# Design review: a minibinder against endoribonuclease YbeY

The binder covers a broad surface on endoribonuclease YbeY from Pseudomonadota. The site runs from a loop rich in acidic and aliphatic residues, across several strands and an adjoining helix, to a group of histidines. All structures and binding outcomes here are computed estimates, and none has been tested by experiment.

Target sequence: MAVSVEISISDSIESGEDDVPEPGLLQQWAAAAYLGEASAIVSIRVSSSAEIQQLNKDYRHKDKLTNVLSFPMQLPEDLEIDLSDDILGDIALCASVINDEAVQQSKSKEAHWAHMVVHGMLHLQGYDHISEADAAEMEQLEIDILEQLDFPDPYRVTETA

Starting binder, 83 residues: SRPAEVGRELAAFIERNTSREGVRRELQRLLDKQGIGLDRIAFSALFRLVMQAVKNGQANAEVLARLVAFVEEWMRTPEVKAR

Modelled complex:
Amino acid sequence: MAVSVEISISDSIESGEDDVPEPGLLQQWAAAAYLGEASAIVSIRVSSSAEIQQLNKDYRHKDKLTNVLSFPMQLPEDLEIDLSDDILGDIALCASVINDEAVQQSKSKEAHWAHMVVHGMLHLQGYDHISEADAAEMEQLEIDILEQLDFPDPYRVTETA
Amino acid sequence: SRPAEVGRELAAFIERNTSREGVRRELQRLLDKQGIGLDRIAFSALFRLVMQAVKNGQANAEVLARLVAFVEEWMRTPEVKAR
Repeated sequence: MAVSVEISISDSIESGEDDVPEPGLLQQWAAAAYLGEASAIVSIRVSSSAEIQQLNKDYRHKDKLTNVLSFPMQLPEDLEIDLSDDILGDIALCASVINDEAVQQSKSKEAHWAHMVVHGMLHLQGYDHISEADAAEMEQLEIDILEQLDFPDPYRVTETA
Repeated sequence: SRPAEVGRELAAFIERNTSREGVRRELQRLLDKQGIGLDRIAFSALFRLVMQAVKNGQANAEVLARLVAFVEEWMRTPEVKAR
């Protein structure tokens, strides 16, 4: 497999507080979203609400919940390290927010989780949705990857009411 | 410098013990000793980079010091993305 996915789960989630997809599914979805040729490493953290809110506050200065945060890491070229694997970075997923959004948007929980993983993975690879052109490109990649995973288009009639 | 101190001591430890959990524990101890505060994400990133250096036979004091300094600076100016 071209990507190695390390998974950690918050203690409160490990106590059964929220539904979380099997780690093997999270790994499968992350692997499907990796578009590079080199071997790569990504870390996925399944976070509690408190943890992701703190991360959002600390890193983005927004003291509120969010569904996913992506922490890309690009090593400077002048670091003389011969890496055999490309270090993509970290993804934090908030289980309660993702599950609540799936219900609110009438999506299967599995489909919504897969979309969040794919979205985070594309961010780690440098895709963004700041401009309309960049957003269109990123959204089309999400649609294509999710279709390969047998999930519906997440943007079709699934936006807020 | 504080990254140099961590790099030197960690390199010496790695010469004796390359177990993943041993290196993780020693890295945390040395960061604490030097007063370098990394949050969970930054520590996770540094640890992965250290283990890559170990895997490639490049975990010398200078390389490890550079990794510590890089992650410390990265944590202060990261490109964090949300949906």

Each candidate is built on the best design so far, and its changes are carried forward only where stated.

## The aromatic patch and the tail's docking site

The first candidate combines Ile41→Asn and Ala42→Tyr in binder helix 3. Binder Ile41 rests against target Leu55, Phe71 and Asp90, while Ala42 only grazes target Tyr59. Versus the starting design, the pair is predicted to bind far worse. Tyr42 gains contact with target Tyr59, but Asn41 hardly engages the surface. Lost hydrophobic packing is a likely cause, though the two changes are not tested separately.

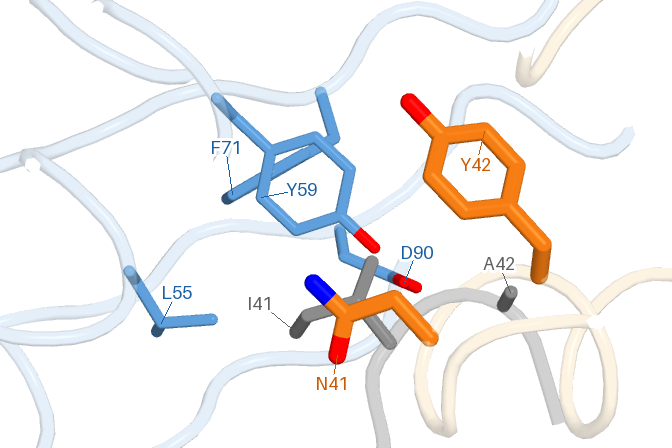
Ile41→Asn and Ala42→Tyr, with old side chains in gray, new ones in orange, and target Leu55, Tyr59, Phe71 and Asp90 in blue. The close-ups each come from a single predicted structure, whose polar contacts are dashed; some don't hold up in repeat predictions, and the text doesn't count them.

Arg83→Asn alters the binder's terminal residue, which lies against target Asn67, Met116 and His119, near the like charge of Lys107. The prediction for this change is that binding is flat. Asn83 gives up target Met116 but hydrogen-bonds to His119 and removes the charge repulsion, so the effects may cancel.

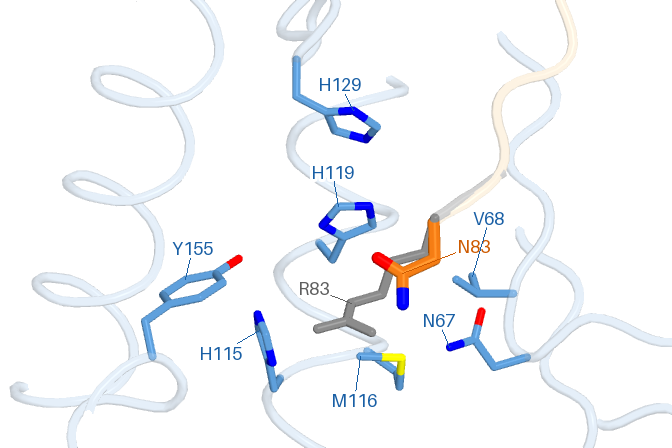
Arg83→Asn with target Asn67, Met116, His119 and their neighbors.

Val80→Phe enlarges a residue in the binder's tail that nestles among target Tyr59, Arg60, Leu69 and Phe71. When introduced into this binder, it is expected to impair binding. Phe80 keeps only target Tyr59, and the backbone hydrogen bond from binder Lys81 to target Ser70 disappears. The ring is probably too bulky to let the tail sit properly.

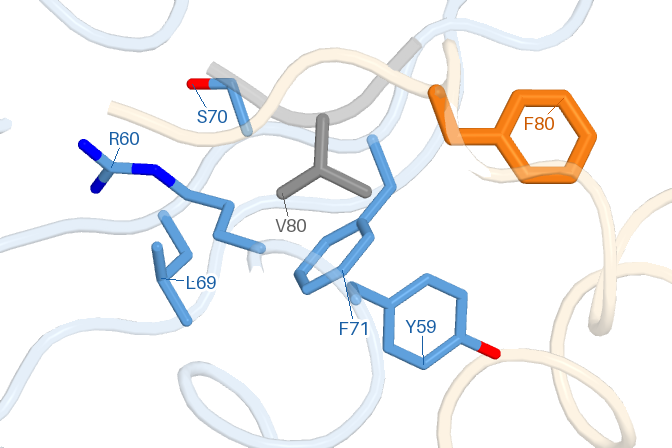
Val80→Phe with target Tyr59, Arg60, Leu69, Ser70 and Phe71.

Lys81→Arg changes the next binder residue, which makes that backbone bond, touches target His123 and forms a salt bridge with target Asp128. Versus the best design so far, it binds equally well in the model. Arg81 retains the backbone bond and the histidine contact without the salt bridge, suggesting that the bridge contributes little.

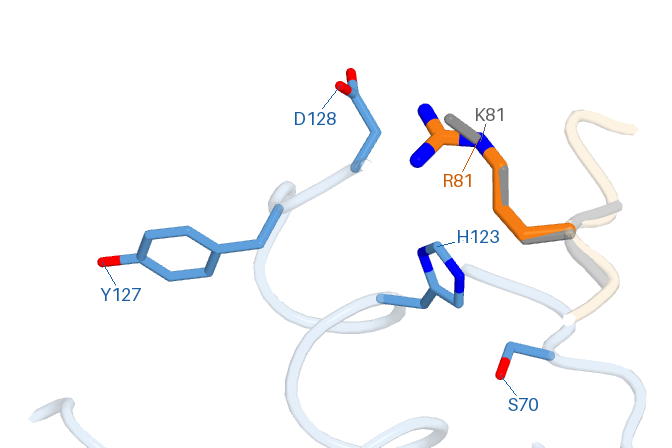
Lys81→Arg with target Ser70, His123, Tyr127 and Asp128.

## The strands and the acidic loop

The next candidate pairs Arg20→Tyr in binder helix 2 with Gln52→Tyr in helix 3. Arg20 forms a salt bridge with target Glu6, and Gln52 hydrogen-bonds to target Asp85. The computed call is that binding stays about level. Tyr20 has no lasting contact with the target, whereas Tyr52 lies against target Ile41, Ile81, Leu83 and Ile87 and hydrogen-bonds to Ser84 and Asp85. A gain at one position may offset a loss at the other.

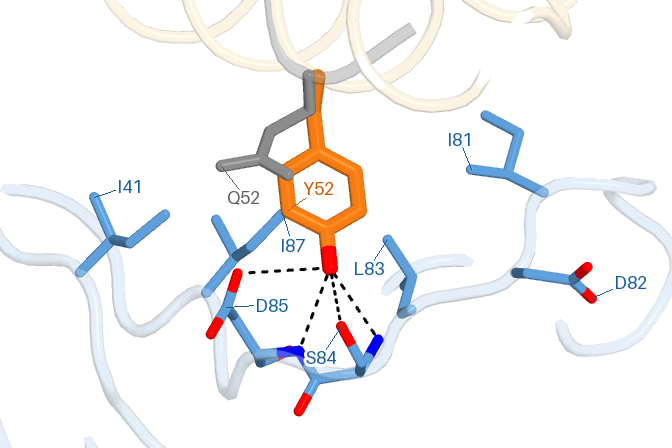
Gln52→Tyr with target Ile41, Ile81 through Asp85, and Ile87.

Arg48→His replaces a helix 3 residue that forms a salt bridge with target Asp90. Introduced into this binder, it improves predicted binding and is carried forward. His48 hydrogen-bonds to target Glu6 and sits against target Ile41 and Ile87. Binder Ser44 also gains a hydrogen bond to target Ser43, and binder Gln52 reaches the backbone of target Ser84 and Asp85. A compact polar ring seems to suit this partly hydrophobic surface better than a long charged chain.

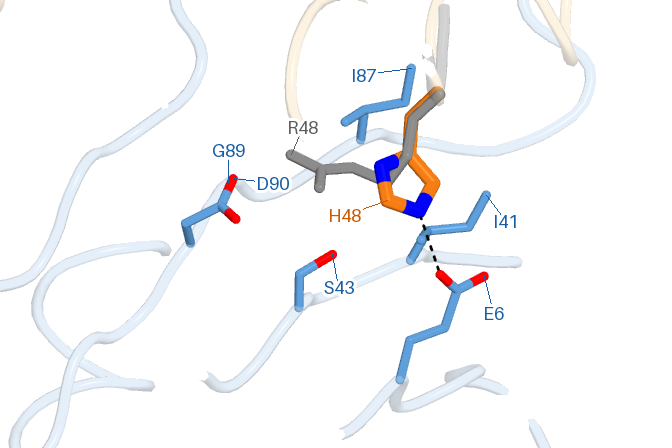
Arg48→His with target Glu6, Ile41, Ser43, Ile87 and Asp90.

Glu79→Leu removes a charge from the binder's tail, where the glutamate only brushes target Ser70, Phe71, Pro72 and Gln74. Versus the best design so far, the candidate is predicted to bind equally well. Leu79 settles against target Pro72 and Gln74, but binder Val80 loses target Leu69, which may cancel any benefit.

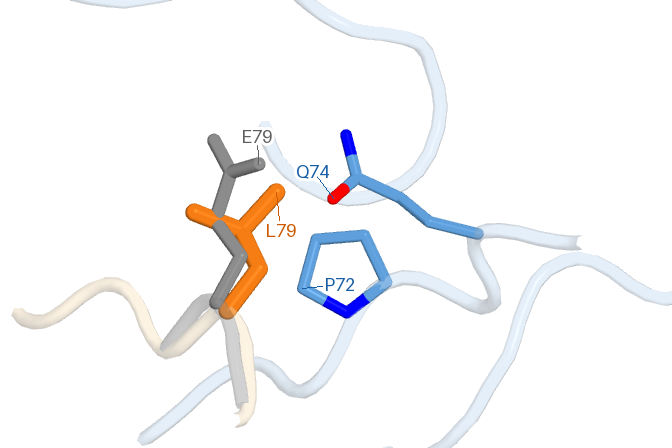
Glu79→Leu with target Pro72 and Gln74.

Glu79→Pro puts a rigid ring in place of the same loosely engaged glutamate. The modeled call is that binding is flat. Pro79 also meets target Pro72 and Gln74, so covering these residues appears to be worth little.

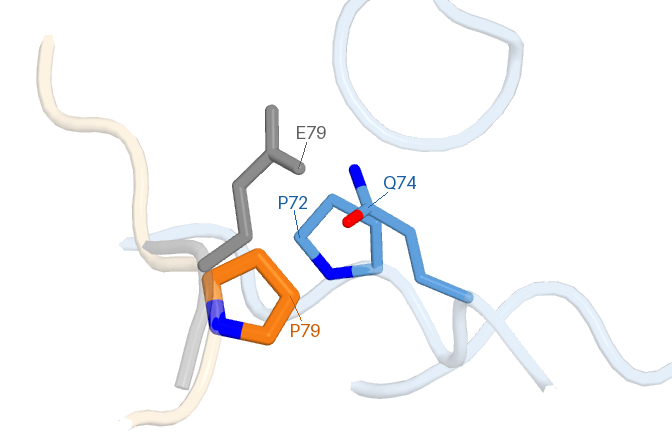
Glu79→Pro with target Pro72 and Gln74.

## The surface along binder helix 3

Asp39→Met and Ile41→His come together at the start of binder helix 3. Asp39, in the preceding loop, hydrogen-bonds to target Tyr59 near the like charge of Asp58, and binder Ile41 contacts target Phe71 and Asp90. In this binder, the pair is expected to impair binding severely. Met39 touches target Leu55 and Tyr59 without the hydrogen bond, while His41 meets target Tyr59, Phe71 and Asp90. Neither change is isolated, but both candidates with a polar residue at binder position 41 fare badly, which suggests a need for a nonpolar one.

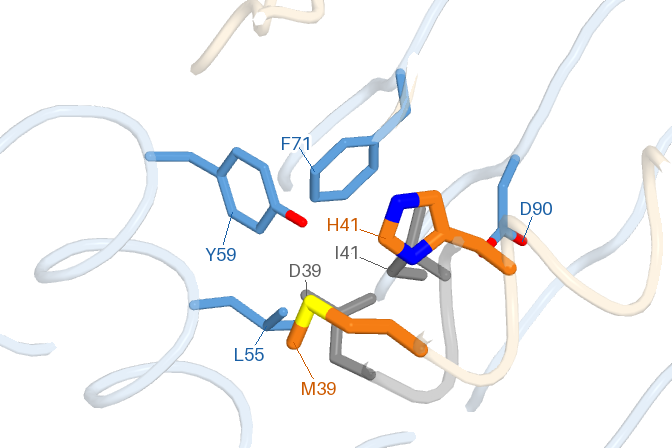
Asp39→Met and Ile41→His with target Leu55, Tyr59, Phe71 and Asp90.

Gln52→His changes a binder residue that now touches target Leu83 and Ile87 and hydrogen-bonds to the Ser84 backbone and to both backbone and side chain of Asp85. Versus the best design so far, it is predicted to bind worse. His52 keeps the packing, but of those hydrogen bonds only the one to the Asp85 backbone survives. The ring probably cannot match the reach of the flexible amide.

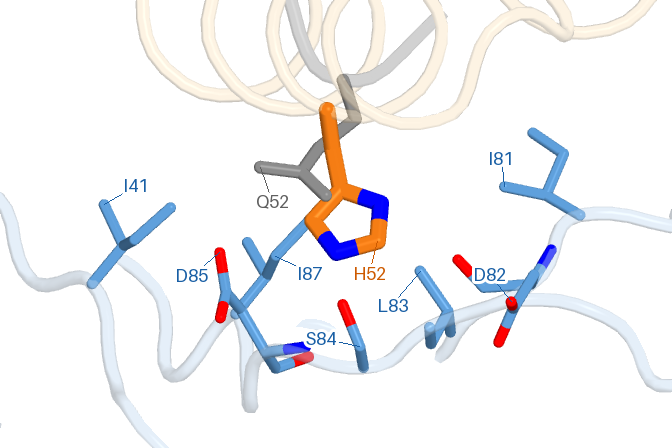
Gln52→His with target Leu83, Ser84, Asp85, Ile87 and their neighbors.

Arg40→Pro sits at the beginning of binder helix 3, where the arginine pairs with target Glu51 but also presses against the positive target Arg45. The prediction here is that binding is up, and the change is carried forward. Pro40 still touches target Arg45, and binder Asp39 gains contact with target Leu55. Relief of repulsion plausibly outweighs the lost salt bridge, and proline is generally well tolerated in the first turn of a helix.

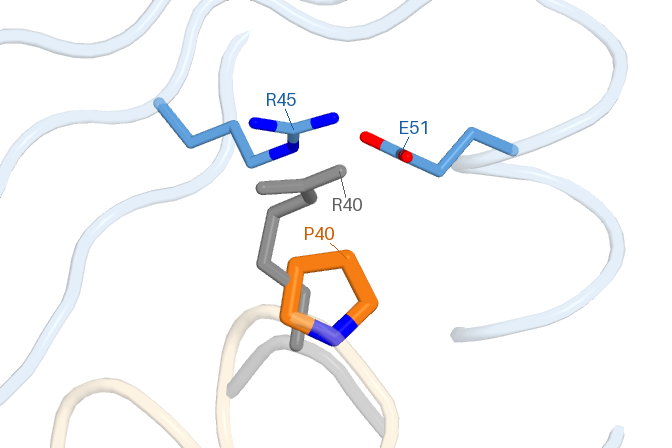
Arg40→Pro with target Arg45 and Glu51.

## The flanks of the site and binder helix 4

Arg83→Asn is tried on this updated binder, where the arginine touches target Asn67, Val68, Met116 and His119. Introduced here, it has essentially no effect on computed binding. Asn83 hydrogen-bonds to target Asn67 and stays against His119, so the longer reach of arginine seems dispensable.

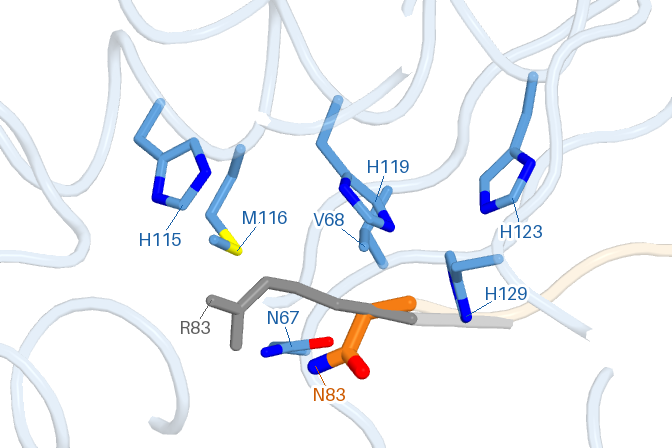
Arg83→Asn with target Asn67, Val68, Met116 and nearby histidines.

Another candidate combines Gln52→Lys with Arg83→Asn, replacing both the amide bonded to target Ser84 and Asp85 and the same terminal arginine. Versus the best design so far, it is predicted to bind far worse. Lys52 trades the hydrogen bond network for a salt bridge to target Asp85, while binder Lys55 loses its own bridge to that residue. Because Asn83 alone is neutral and makes the same contacts here, Lys52 is the likely cause. An opposite charge is apparently not enough for this acidic loop.

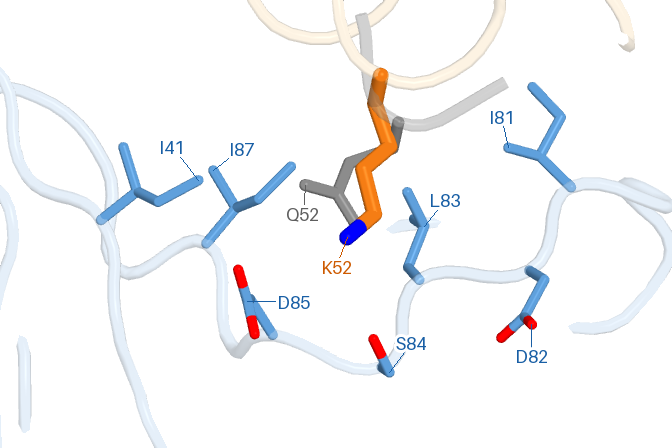
Gln52→Lys with target Ile41, Ile81 through Asp85, and Ile87.

Val80→Ile and Lys81→Leu alter the binder's tail, where Val80 contacts target Tyr59, Arg60, Leu69 and Phe71, and Lys81 engages target Ser70 and His123. The computed call is that binding is down. Leu81 preserves the backbone bond and histidine contact, but Ile80 loses target Leu69. This fits a tight size limit at position 80, although the leucine may also contribute.

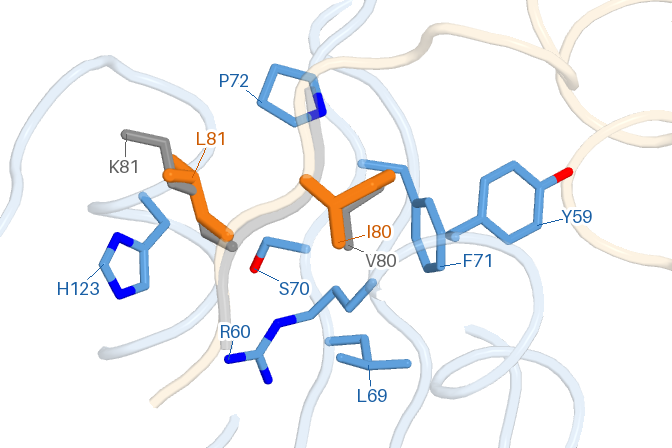
Val80→Ile and Lys81→Leu with target Tyr59, Arg60, Leu69 through Pro72, and His123.

Asn56→Ile replaces a helix 3 residue that hydrogen-bonds to target Ser84 and the backbone of target Asp82. Placed in this binder, it leaves predicted binding about the same. Ile56 touches Asp82 but makes neither bond. New contacts from binder Val63 to target Ile81 and from binder Phe70 to target Met73 may compensate.

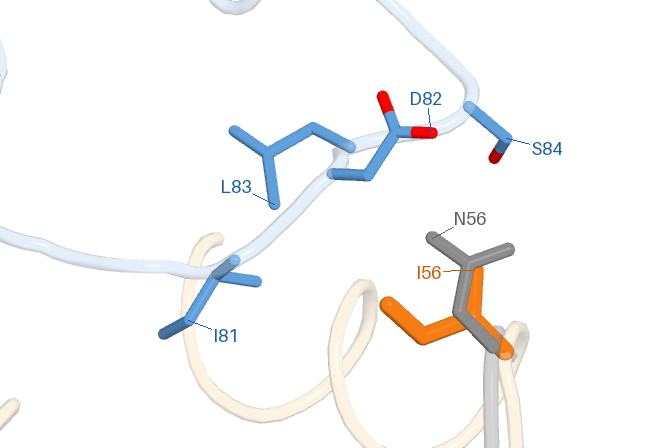
Asn56→Ile with target Ile81, Asp82, Leu83 and Ser84.

Val63→Met in binder helix 4 is paired with Pro78→Val in the tail. Val63 scarcely reaches target Ile81, and Pro78 leans on target Tyr59. Versus the best design so far, the pair is predicted to bind far better, and both changes are kept. Met63 now rests on target Ile81, Val78 adds target Phe71 and Pro72, and binder Trp74 hydrogen-bonds to the backbone of target Pro72 and Met73. Fuller hydrophobic coverage probably explains the gain, but the share of each change is unknown.

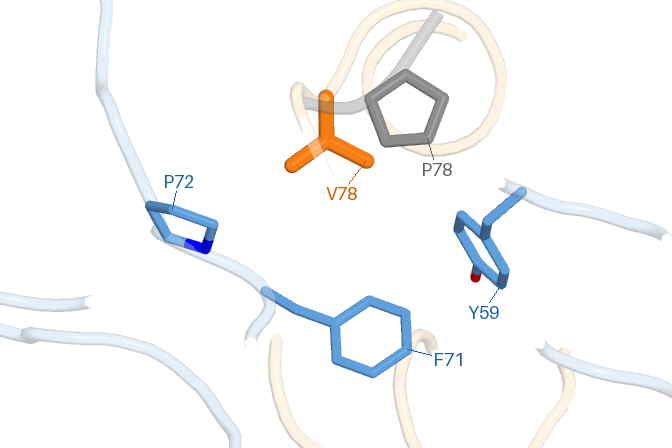
Pro78→Val with target Tyr59, Phe71 and Pro72.

## The whole interface

The best design overall carries Arg40→Pro, Arg48→His, Val63→Met and Pro78→Val. It is predicted to bind far better than the start, and its interface is modeled with confidence.

Final binder: SRPAEVGRELAAFIERNTSREGVRRELQRLLDKQGIGLDPIAFSALFHLVMQAVKNGQANAEMLARLVAFVEEWMRTVEVKAR

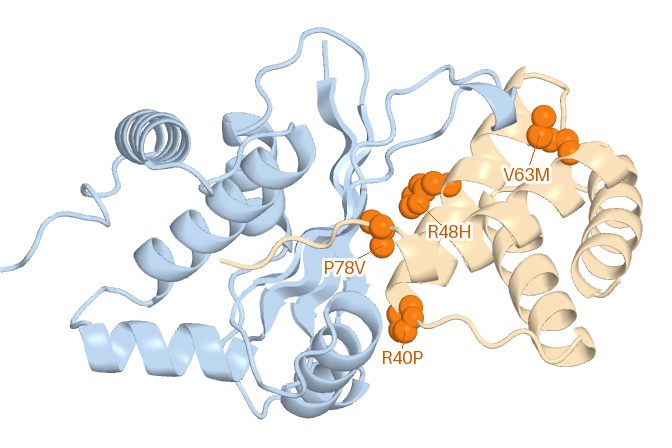
The final complex, with the target in pale blue, the binder in pale orange, and side chains that differ from the start as orange spheres.

Around target Tyr59 and Phe71, the predictions favor compact nonpolar binder residues: isoleucine at 41 and valine at 80. They also favor valine at 78 together with methionine at 63, which reaches target Ile81. Along binder helix 3, they prefer an uncharged proline at 40 beside target Arg45, histidine at 48 against the strands, and a residue at 52, such as glutamine, that hydrogen-bonds to both target Ser84 and Asp85.

Binder positions 56, 79 and 83 tolerate the alternatives tried, and 81 accepts arginine. The models argue against anything larger than valine at 80, against histidine or lysine at 52 and, on the evidence of paired changes only, against polar residues at 41.